# Designing a minibinder against a HIRAN domain-containing protein

The target was a HIRAN domain-containing protein from Gammaproteobacteria.

Target sequence: MGSPTDNYWWTHRMSLFECYSHSLHRPGARTMKQSQMLAALFRFPARHLARKIHSRTTTIPSRKKVILQESPLAGFQYHRGPAIWPFLQVGETLHLKRETSNPHDRFAIAVWFKNEHLGYIPKRENRTLARLLDQGERLEATIIRLLDDDNPWRRIRFQVTWVGERTSEWVS

Starting binder: MKVIRYLLKEFPDQKERIEKLIKNIILDFKESGEEKQKKEFYVEKDGKLYKITVKLTKDGVVFITIAKISE

Predicted starting complex, target first:
């Protein structure tokens, strides 16, 4: 069904509030709604976790999350995705593996599901992610759409989040 | 950059991460060399999701905007 579109307004107004921004839904696609996508990223419902735990040491400040981007998978047809297609599900975690020695792209980031190589972060949008990985930051990826489409670029879409690390300075 | 400092006041518990991310995005813009570029990311605050957009104009000016996405 038609989805609400992203509404961007002017620049420079610092406290502009935007009612919503949303990824497009496509007919026949296995997709998550934006709110479900956010819930999947946090592992626990925020209401269920944050407000029920009341302890000084069990209030884990752990996984501060920043949603970095949504990406299609590059190279789907050249790797293991077609072979394991029936086993992929929306909400599954993907692993990002930096390939600093890749001769074709020094910013290459391979995308894996368990021990299966699915493809890559698209070259045109991998630099910021590669820099964060090279700086020791933890990134996670989650499948948000699977589409049985002839165009391999449309087969898998995933969201990349930057999970806040518990720094060494936190060691109390 | 005054806009970044205002942003960091809005998200005090993540200011170092947001600043680092914005700096990396701006570096990518400069290295890409394209006239106009845009990158978006999302930060959660008080159970609400905010979209932060970093735009580069053809004149080399960087604009940063904040939009609330959900309630």
């Amino acid at each position: 069904m038609g989805s609400p579109t992203d509404n961007y307004w002017w620049t420079h107004r610092m406290s502009l509030f935007e009612c919503y921004s949303h990824s497009l839904h496509r007919p026949g696609a296995r997709t998550m709604k934006q709110s479900q996508m956010l819930a999947a990223l946090f592992r626990f419902p925020a209401r269920h976790l944050a407000r029920k735990i009341h302890s000084r040491t069990t209030t884990i400040p752990s996984r501060k999350k920043v949603i970095l981007q949504e990406s299609p998978l590059a190279g789907f047809q050249y790797h293991r995705g077609p072979a394991i297609w029936p086993f992929l599900q929306v909400g599954e975690t993907l692993h990002l593996k930096r390939e600093t020695s890749n001769p074709h792209d020094r910013f290459a980031i391979a995308v894996w599901f368990k021990n299966e190589h699915l493809g890559y972060i698209p070259k045109r949008e991998n630099r910021t992610l590669a820099r964060l990985l090279d700086q020791g930051e933890r990134l996670e990826a989650t499948i948000i759409r699977l589409l049985d489409d002839d165009n391999p670029w449309r087969r898998i879409r995933f969201q990349v989040t930057w999970v806040g690390e518990r720094t060494s300075e936190w060691v109390s | 950059m005054k806009v970044i400092r205002y942003l960091l006041k809005e998200f005090p518990d993540q200011k170092e991460r947001i600043e680092k991310l914005i700096k990396n995005i701006i570096l990518d813009f400069k290295e890409s060399g394209e006239e106009k570029q845009k990158k978006e990311f999302y930060v959660e605050k008080d159970g609400k999701l905010y979209k932060i957009t970093v735009k580069l104009t053809k004149d080399g000016v960087v604009f940063i905007t904040i939009a609330k996405i959900s309630e």

All structures and effects on binding described here were computed, not measured in an experiment.

## The rim of the interface

The first variant, Asn24→Asp/Leu49→Tyr/Ile66→Lys, ranked worse than the starting design, which remained the baseline. On the binder's second strand, Tyr49 kept leucine's contact with target Leu38 but exchanged target Ile67 for Phe42. Binder Asp24 still rested against target Arg131, while position 66 only grazed the target with either side chain. The binder also shifted, costing its Lys20 and Asp28 some packing, so no single edit could be blamed.

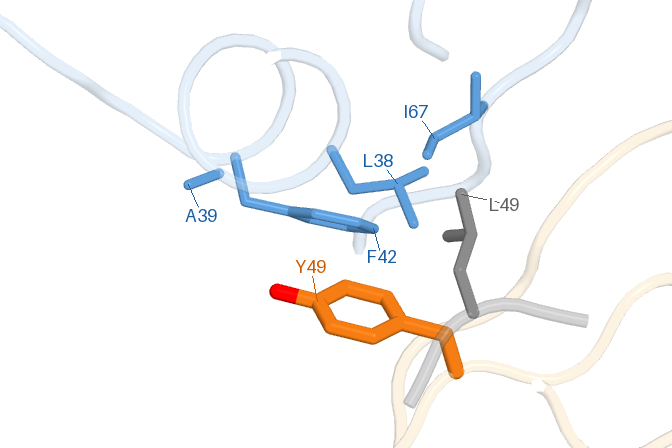
Leu49→Tyr, with the old side chain in gray, the new one in orange, and target Leu38, Phe42 and Ile67 in blue. In every panel, a dashed line is a polar contact in that particular model; the text counts only contacts that most of the models share.

Gln14→Tyr/Asp28→Trp/Lys38→Met was predicted to be tolerated, but offered no gain and was not kept. On the binder's second helix, Trp28 still lay against target Arg127 but lacked aspartate's hydrogen bonds to target Thr128 and salt bridge to Arg131. The binder's loop residue Tyr14 added contact with target Val66, which may have helped compensate. Position 38 had no stable partner before or after.

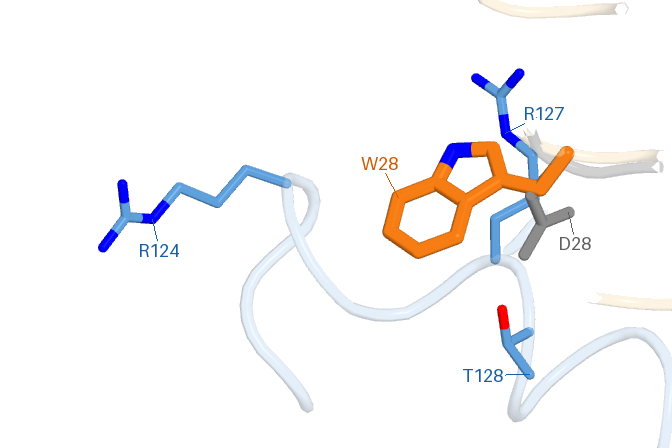
Asp28→Trp beside target Arg124, Arg127 and Thr128.

Ile25→Met/Glu44→Met/Ile69→Trp underperformed in silico. Binder Met25 and Trp69 reached target Thr128 and Met32, respectively, where the isoleucines had only skimmed the surface, and binder Met44 stayed against target Phe42. However, binder Lys39 lost its hydrogen bond to target Gln69, and binder Leu49 left target Leu38. The new contacts may have come at the expense of the overall fit.

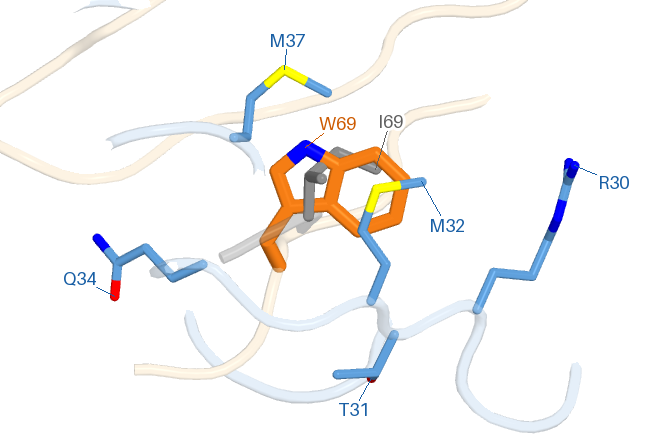
Ile69→Trp near target Met32, Gln34 and Met37.

## The helix beside target Trp162

The single edit Arg17→Met ranked better and became the baseline. From the binder's second helix, arginine had leaned on target Trp162 and hydrogen-bonded to the backbone of target Lys64 and Trp162. Methionine gave up those bonds and nestled among target Lys64, Lys65, Val66, Trp162 and Gly164, while binder Gln14 moved from target Lys64 to Val66. A flexible, nonpolar side chain probably suited this patch because it could fill the space without the cost of burying a charge.

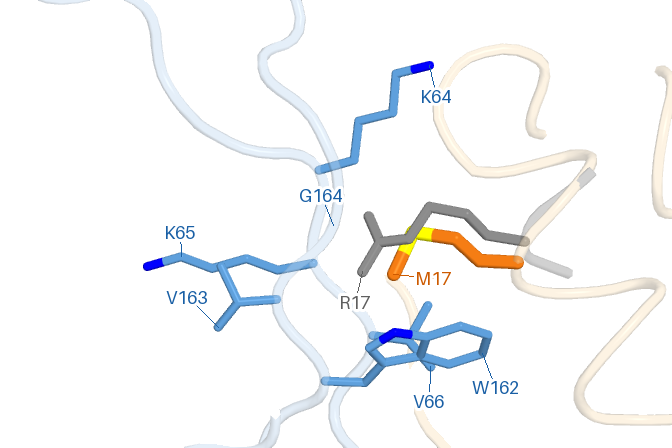
Arg17→Met among target Lys64, Lys65, Val66, Trp162 and Gly164.

Lys20→Arg, a turn along the helix, ranked level with the new baseline and was not adopted. Both side chains touched target Trp162 and formed a salt bridge with target Glu137, and arginine also hydrogen-bonded to target Gln135. The positive charge seemed to matter more than the group carrying it.

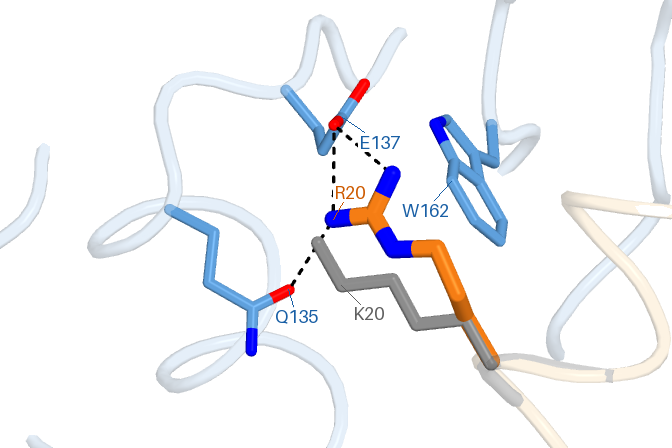
Lys20→Arg with target Gln135, Glu137 and Trp162.

Met17→Gln/Asp28→Leu/Tyr42→Gln was expected to reduce affinity. Binder Gln17 hydrogen-bonded to the backbone of target Trp162 but lost methionine's contacts with target Lys64, Lys65 and Gly164. Binder Leu28 could not reproduce aspartate's polar bonds to target Thr128 and Arg131, whereas binder Gln42 preserved the contacts with target Ile67. Reduced packing at position 17 was a plausible cause, though the other edits may have contributed.

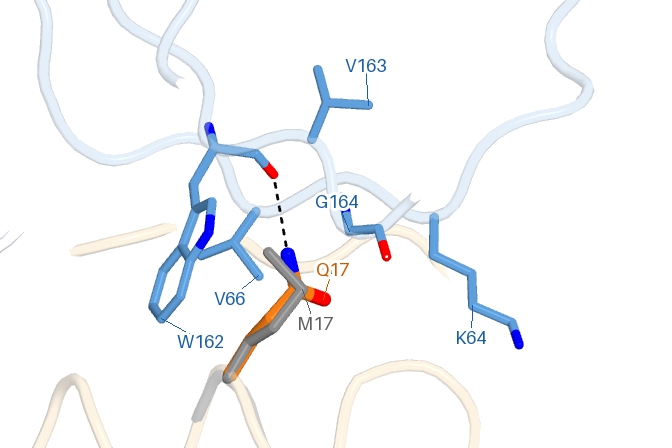
Met17→Gln near target Lys64, Val66, Trp162 and Gly164.

Asp13→Asn/Met17→Arg/Glu71→Lys ranked far worse. Binder Arg17 recovered its hydrogen bonds to the target backbone and surrendered methionine's broad packing. Binder Asn13 lost only a glancing contact with target Lys64, and position 71 had no lasting contact either way. Together with the earlier single edit, this suggested that nonpolar packing at 17 was worth more than those hydrogen bonds.

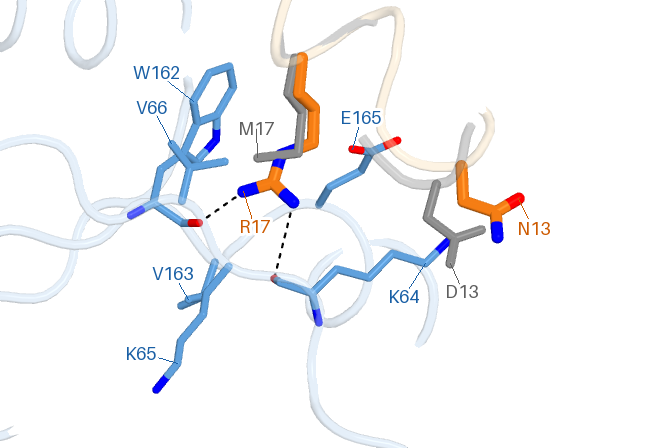
Met17→Arg and Asp13→Asn with target Lys64, Val66 and Trp162.

## The paired strand and peripheral positions

Tyr42→Val was predicted to be neutral, leaving the baseline unchanged. On the binder's first strand, valine touched target Ile67 and hydrogen-bonded to it just as tyrosine had. That bond joined backbone to backbone, which probably explains why the aromatic ring was dispensable.

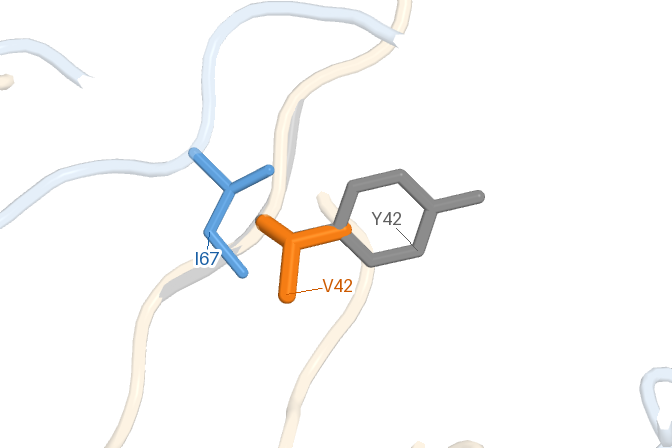
Tyr42→Val next to target Ile67.

Ile25→Val, on the binder's second helix, underperformed in silico. Both side chains only brushed target Thr128, so the contacts did not explain the result. Removing a methyl group may have altered the binder's own packing.

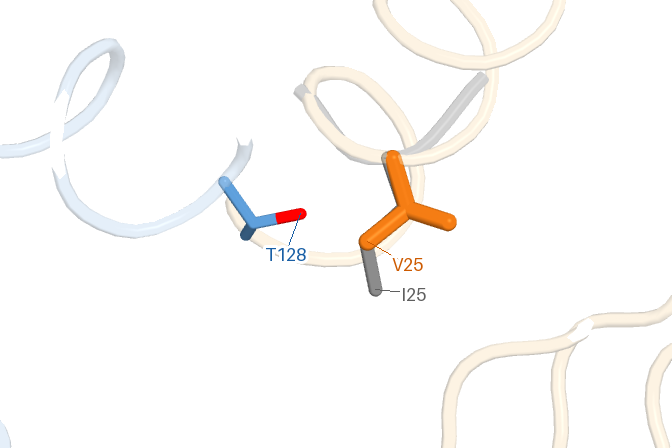
Ile25→Val next to target Thr128.

With Ser70→Val, the ranking hardly moved, and serine was retained. Neither residue, in the loop at the binder's tail, engaged the target consistently, so the added nonpolar surface apparently had nothing to pack against.

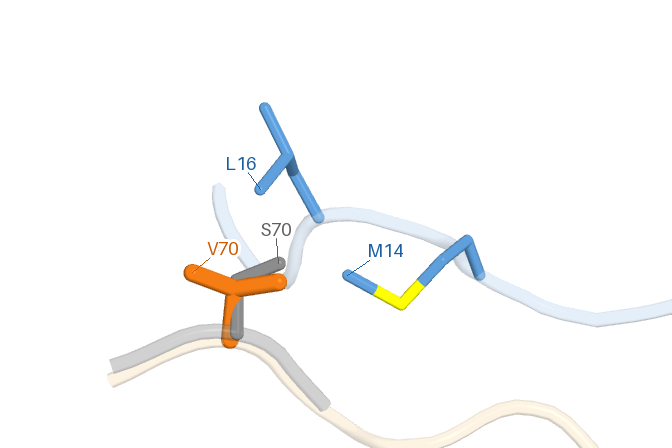
Ser70→Val with target Met14 and Leu16.

## Around target Leu132, Arg13 and Ile67

Asn24→Leu/Phe63→Glu/Glu71→Gln was predicted to be advantageous, and all three edits joined Met17 in the baseline. Binder Asn24 had touched target Arg131 and hydrogen-bonded to target Gln135. Leucine instead settled against target Thr128, Arg131 and Leu132, a helical surface whose side-chain carbons can accommodate a nonpolar partner.

On the binder's third strand, Glu63 formed a salt bridge with target Arg13, where phenylalanine had made no stable contact. Binder Gln71 merely grazed target Gln34, and binder Asp28 lost polar bonds to target Thr128 and Arg131. The new packing and charge pair were the likeliest sources of the gain, but their shares could not be separated.

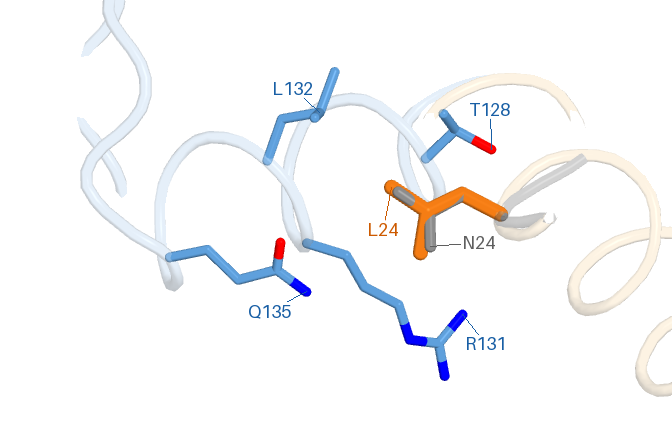
Asn24→Leu among target Thr128, Arg131, Leu132 and Gln135.

Tyr42→Trp ranked about the same as this baseline and was set aside. The larger ring reached target Met37 while the packing and backbone bond with target Ile67 persisted. As with valine, the strand pairing appeared to count for more than side-chain size.

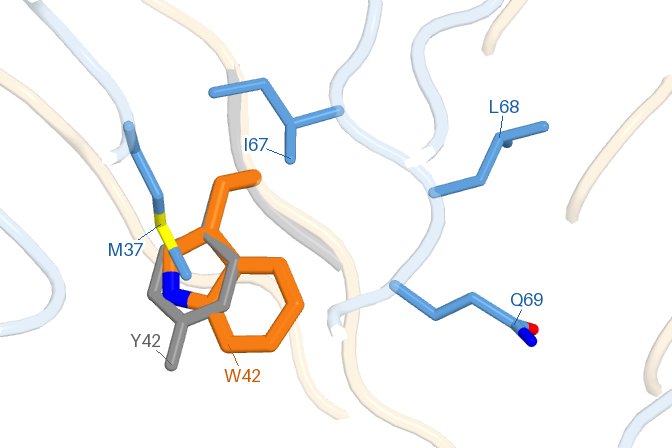
Tyr42→Trp near target Met37 and Ile67.

## Along the binder's second helix

Lys20→Arg/Lys51→Ser/Leu56→Met was expected to leave affinity essentially unchanged and was not carried forward. Binder Arg20 reproduced lysine's hydrogen bond to target Gln135 and salt bridge to target Glu137, again suggesting that either basic residue would serve. Binder positions 51 and 56, on the second strand, stayed out of the interface.

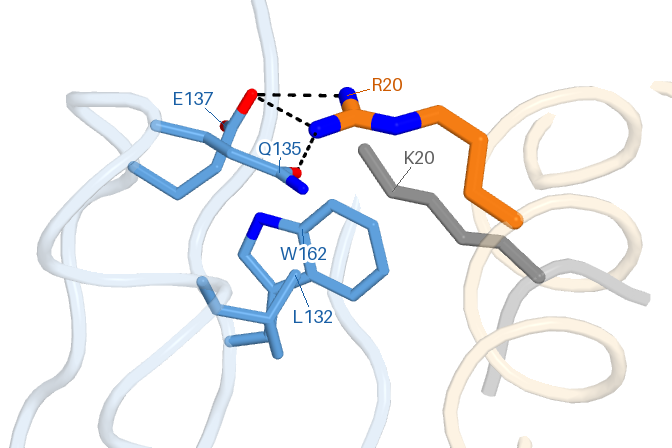
Lys20→Arg beside target Leu132, Gln135, Glu137 and Trp162.

Leu21→Pro/Ile64→Val/Lys68→Arg was predicted to be severely damaging. Binder Pro21 still touched target Leu68 and even reached Trp162, but proline lacks the backbone hydrogen-bond donor a helix needs and may have distorted it. Binder Val64 lost isoleucine's backbone bond to target Arg13, and binder Arg68 lost a faint contact with target Phe17. The shifted pose also put binder Glu16 near the like charge of target Glu137. Several of these changes could have contributed.

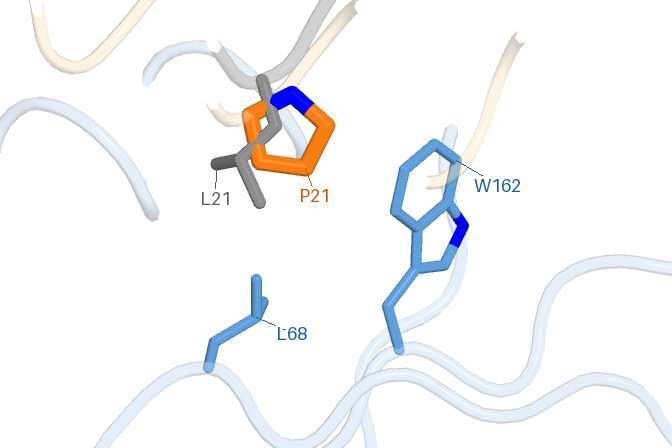
Leu21→Pro with target Leu68 and Trp162.

The charge reversal Glu31→Lys ranked worse. Glutamate had formed salt bridges with target Arg127 and Arg131, and lysine scarcely reached either. Binder Asp28 regained its bonds to target Thr128 and Arg131, evidently without making up the difference. This positive patch seemed to call for an acidic partner at position 31.

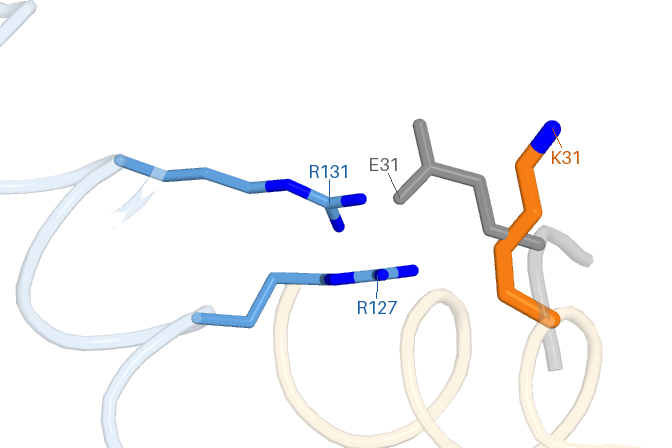
Glu31→Lys facing target Arg127 and Arg131.

## The binder's tail and the nonpolar center

Lys68→Glu/Ile69→Val/Ser70→Asn was tolerated in the predictions, but did not displace the baseline. Binder position 68 lost its light touch on target Phe17, position 69 still skimmed target Gln34, and position 70 remained unengaged. This end of the binder appeared to contribute little.

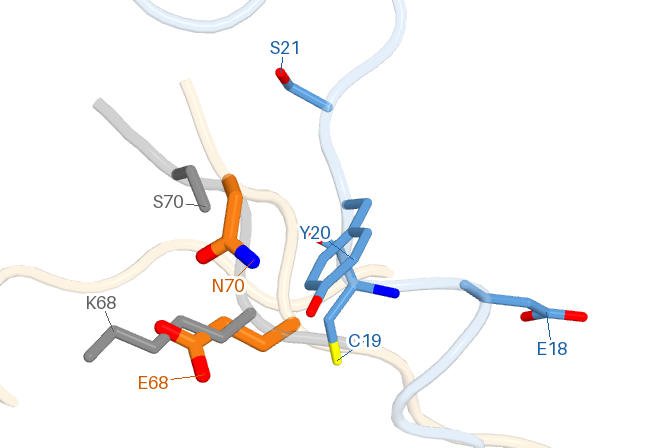
Ser70→Asn and Lys68→Glu with target Glu18, Cys19, Tyr20 and Ser21.

Met17→Ile/Leu24→Tyr/Val61→Tyr underperformed the baseline in silico. Binder Ile17 kept target Trp162 and picked up Glu137, but lost target Lys64, Val66 and Gly164. Binder Tyr24 added target Gln135, and binder Tyr61 newly met target Arg13, Met14 and Ser15. Branched isoleucine may have lacked methionine's reach, although the binder adopted a different pose, making any one cause uncertain.

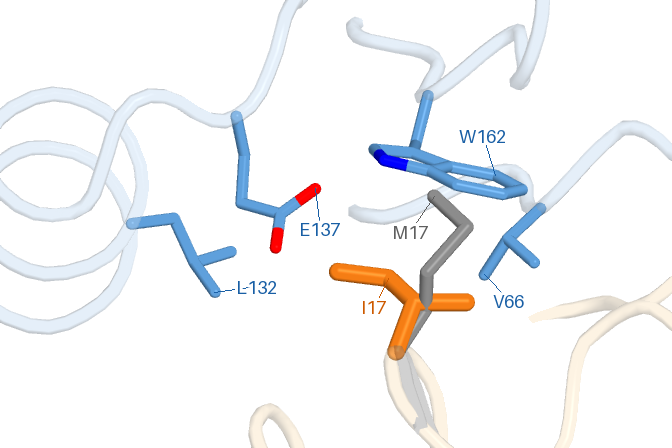
Met17→Ile near target Val66, Leu132, Glu137 and Trp162.

Asp28→Phe/Phe41→Asn/Glu44→Gln was expected to reduce affinity sharply. The variant could not be placed reliably on the target, so its contacts were unknown. In the baseline, binder Phe41 had covered target Val66 and Leu68, while binder Asp28 and Glu44 touched target Arg127 and Phe42, respectively. Replacing the ring at 41 with a small polar amide may have undermined the nonpolar center, but that edit was never tested alone.

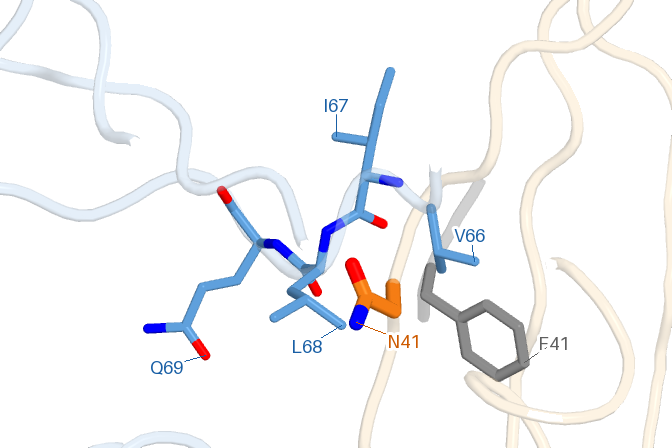
Phe41→Asn, laid onto the baseline's pose, with target Val66, Ile67, Leu68 and Gln69.

## The interface as a whole

The best design carried Arg17→Met/Asn24→Leu/Phe63→Glu/Glu71→Gln. It ranked far better than the start, and its interface was predicted with confidence.

Final binder: MKVIRYLLKEFPDQKEMIEKLIKLIILDFKESGEEKQKKEFYVEKDGKLYKITVKLTKDGVVEITIAKISQ

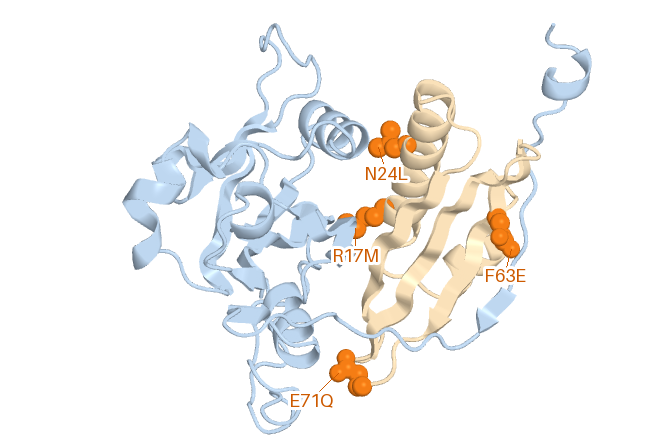
The final complex, with the target in pale blue, the binder in pale orange, and side chains that differ from the start as orange spheres.

The predictions favored a nonpolar center bordered by complementary charges. The clearest preference was for flexible methionine at binder position 17, against target Val66 and Trp162. Binder Leu21 and Phe41 extended that surface over target Leu68, and binder Leu24 met target Leu132, though the evidence for these three came from combined edits.

Around the center, the favored binder had lysine or arginine at 20 for target Glu137 and glutamate at 31 for target Arg127 and Arg131. Glutamate at 63 probably helped by pairing with target Arg13. Backbone hydrogen bonds tied binder positions 42 and 64 to target Ile67 and Arg13, and position 42 accepted tyrosine, valine or tryptophan.

On the binder, the predictions argued against arginine at 17, lysine at 31 and valine at 25. Less directly, they discouraged glutamine or isoleucine at 17, proline within the second helix, and a small polar residue in place of Phe41.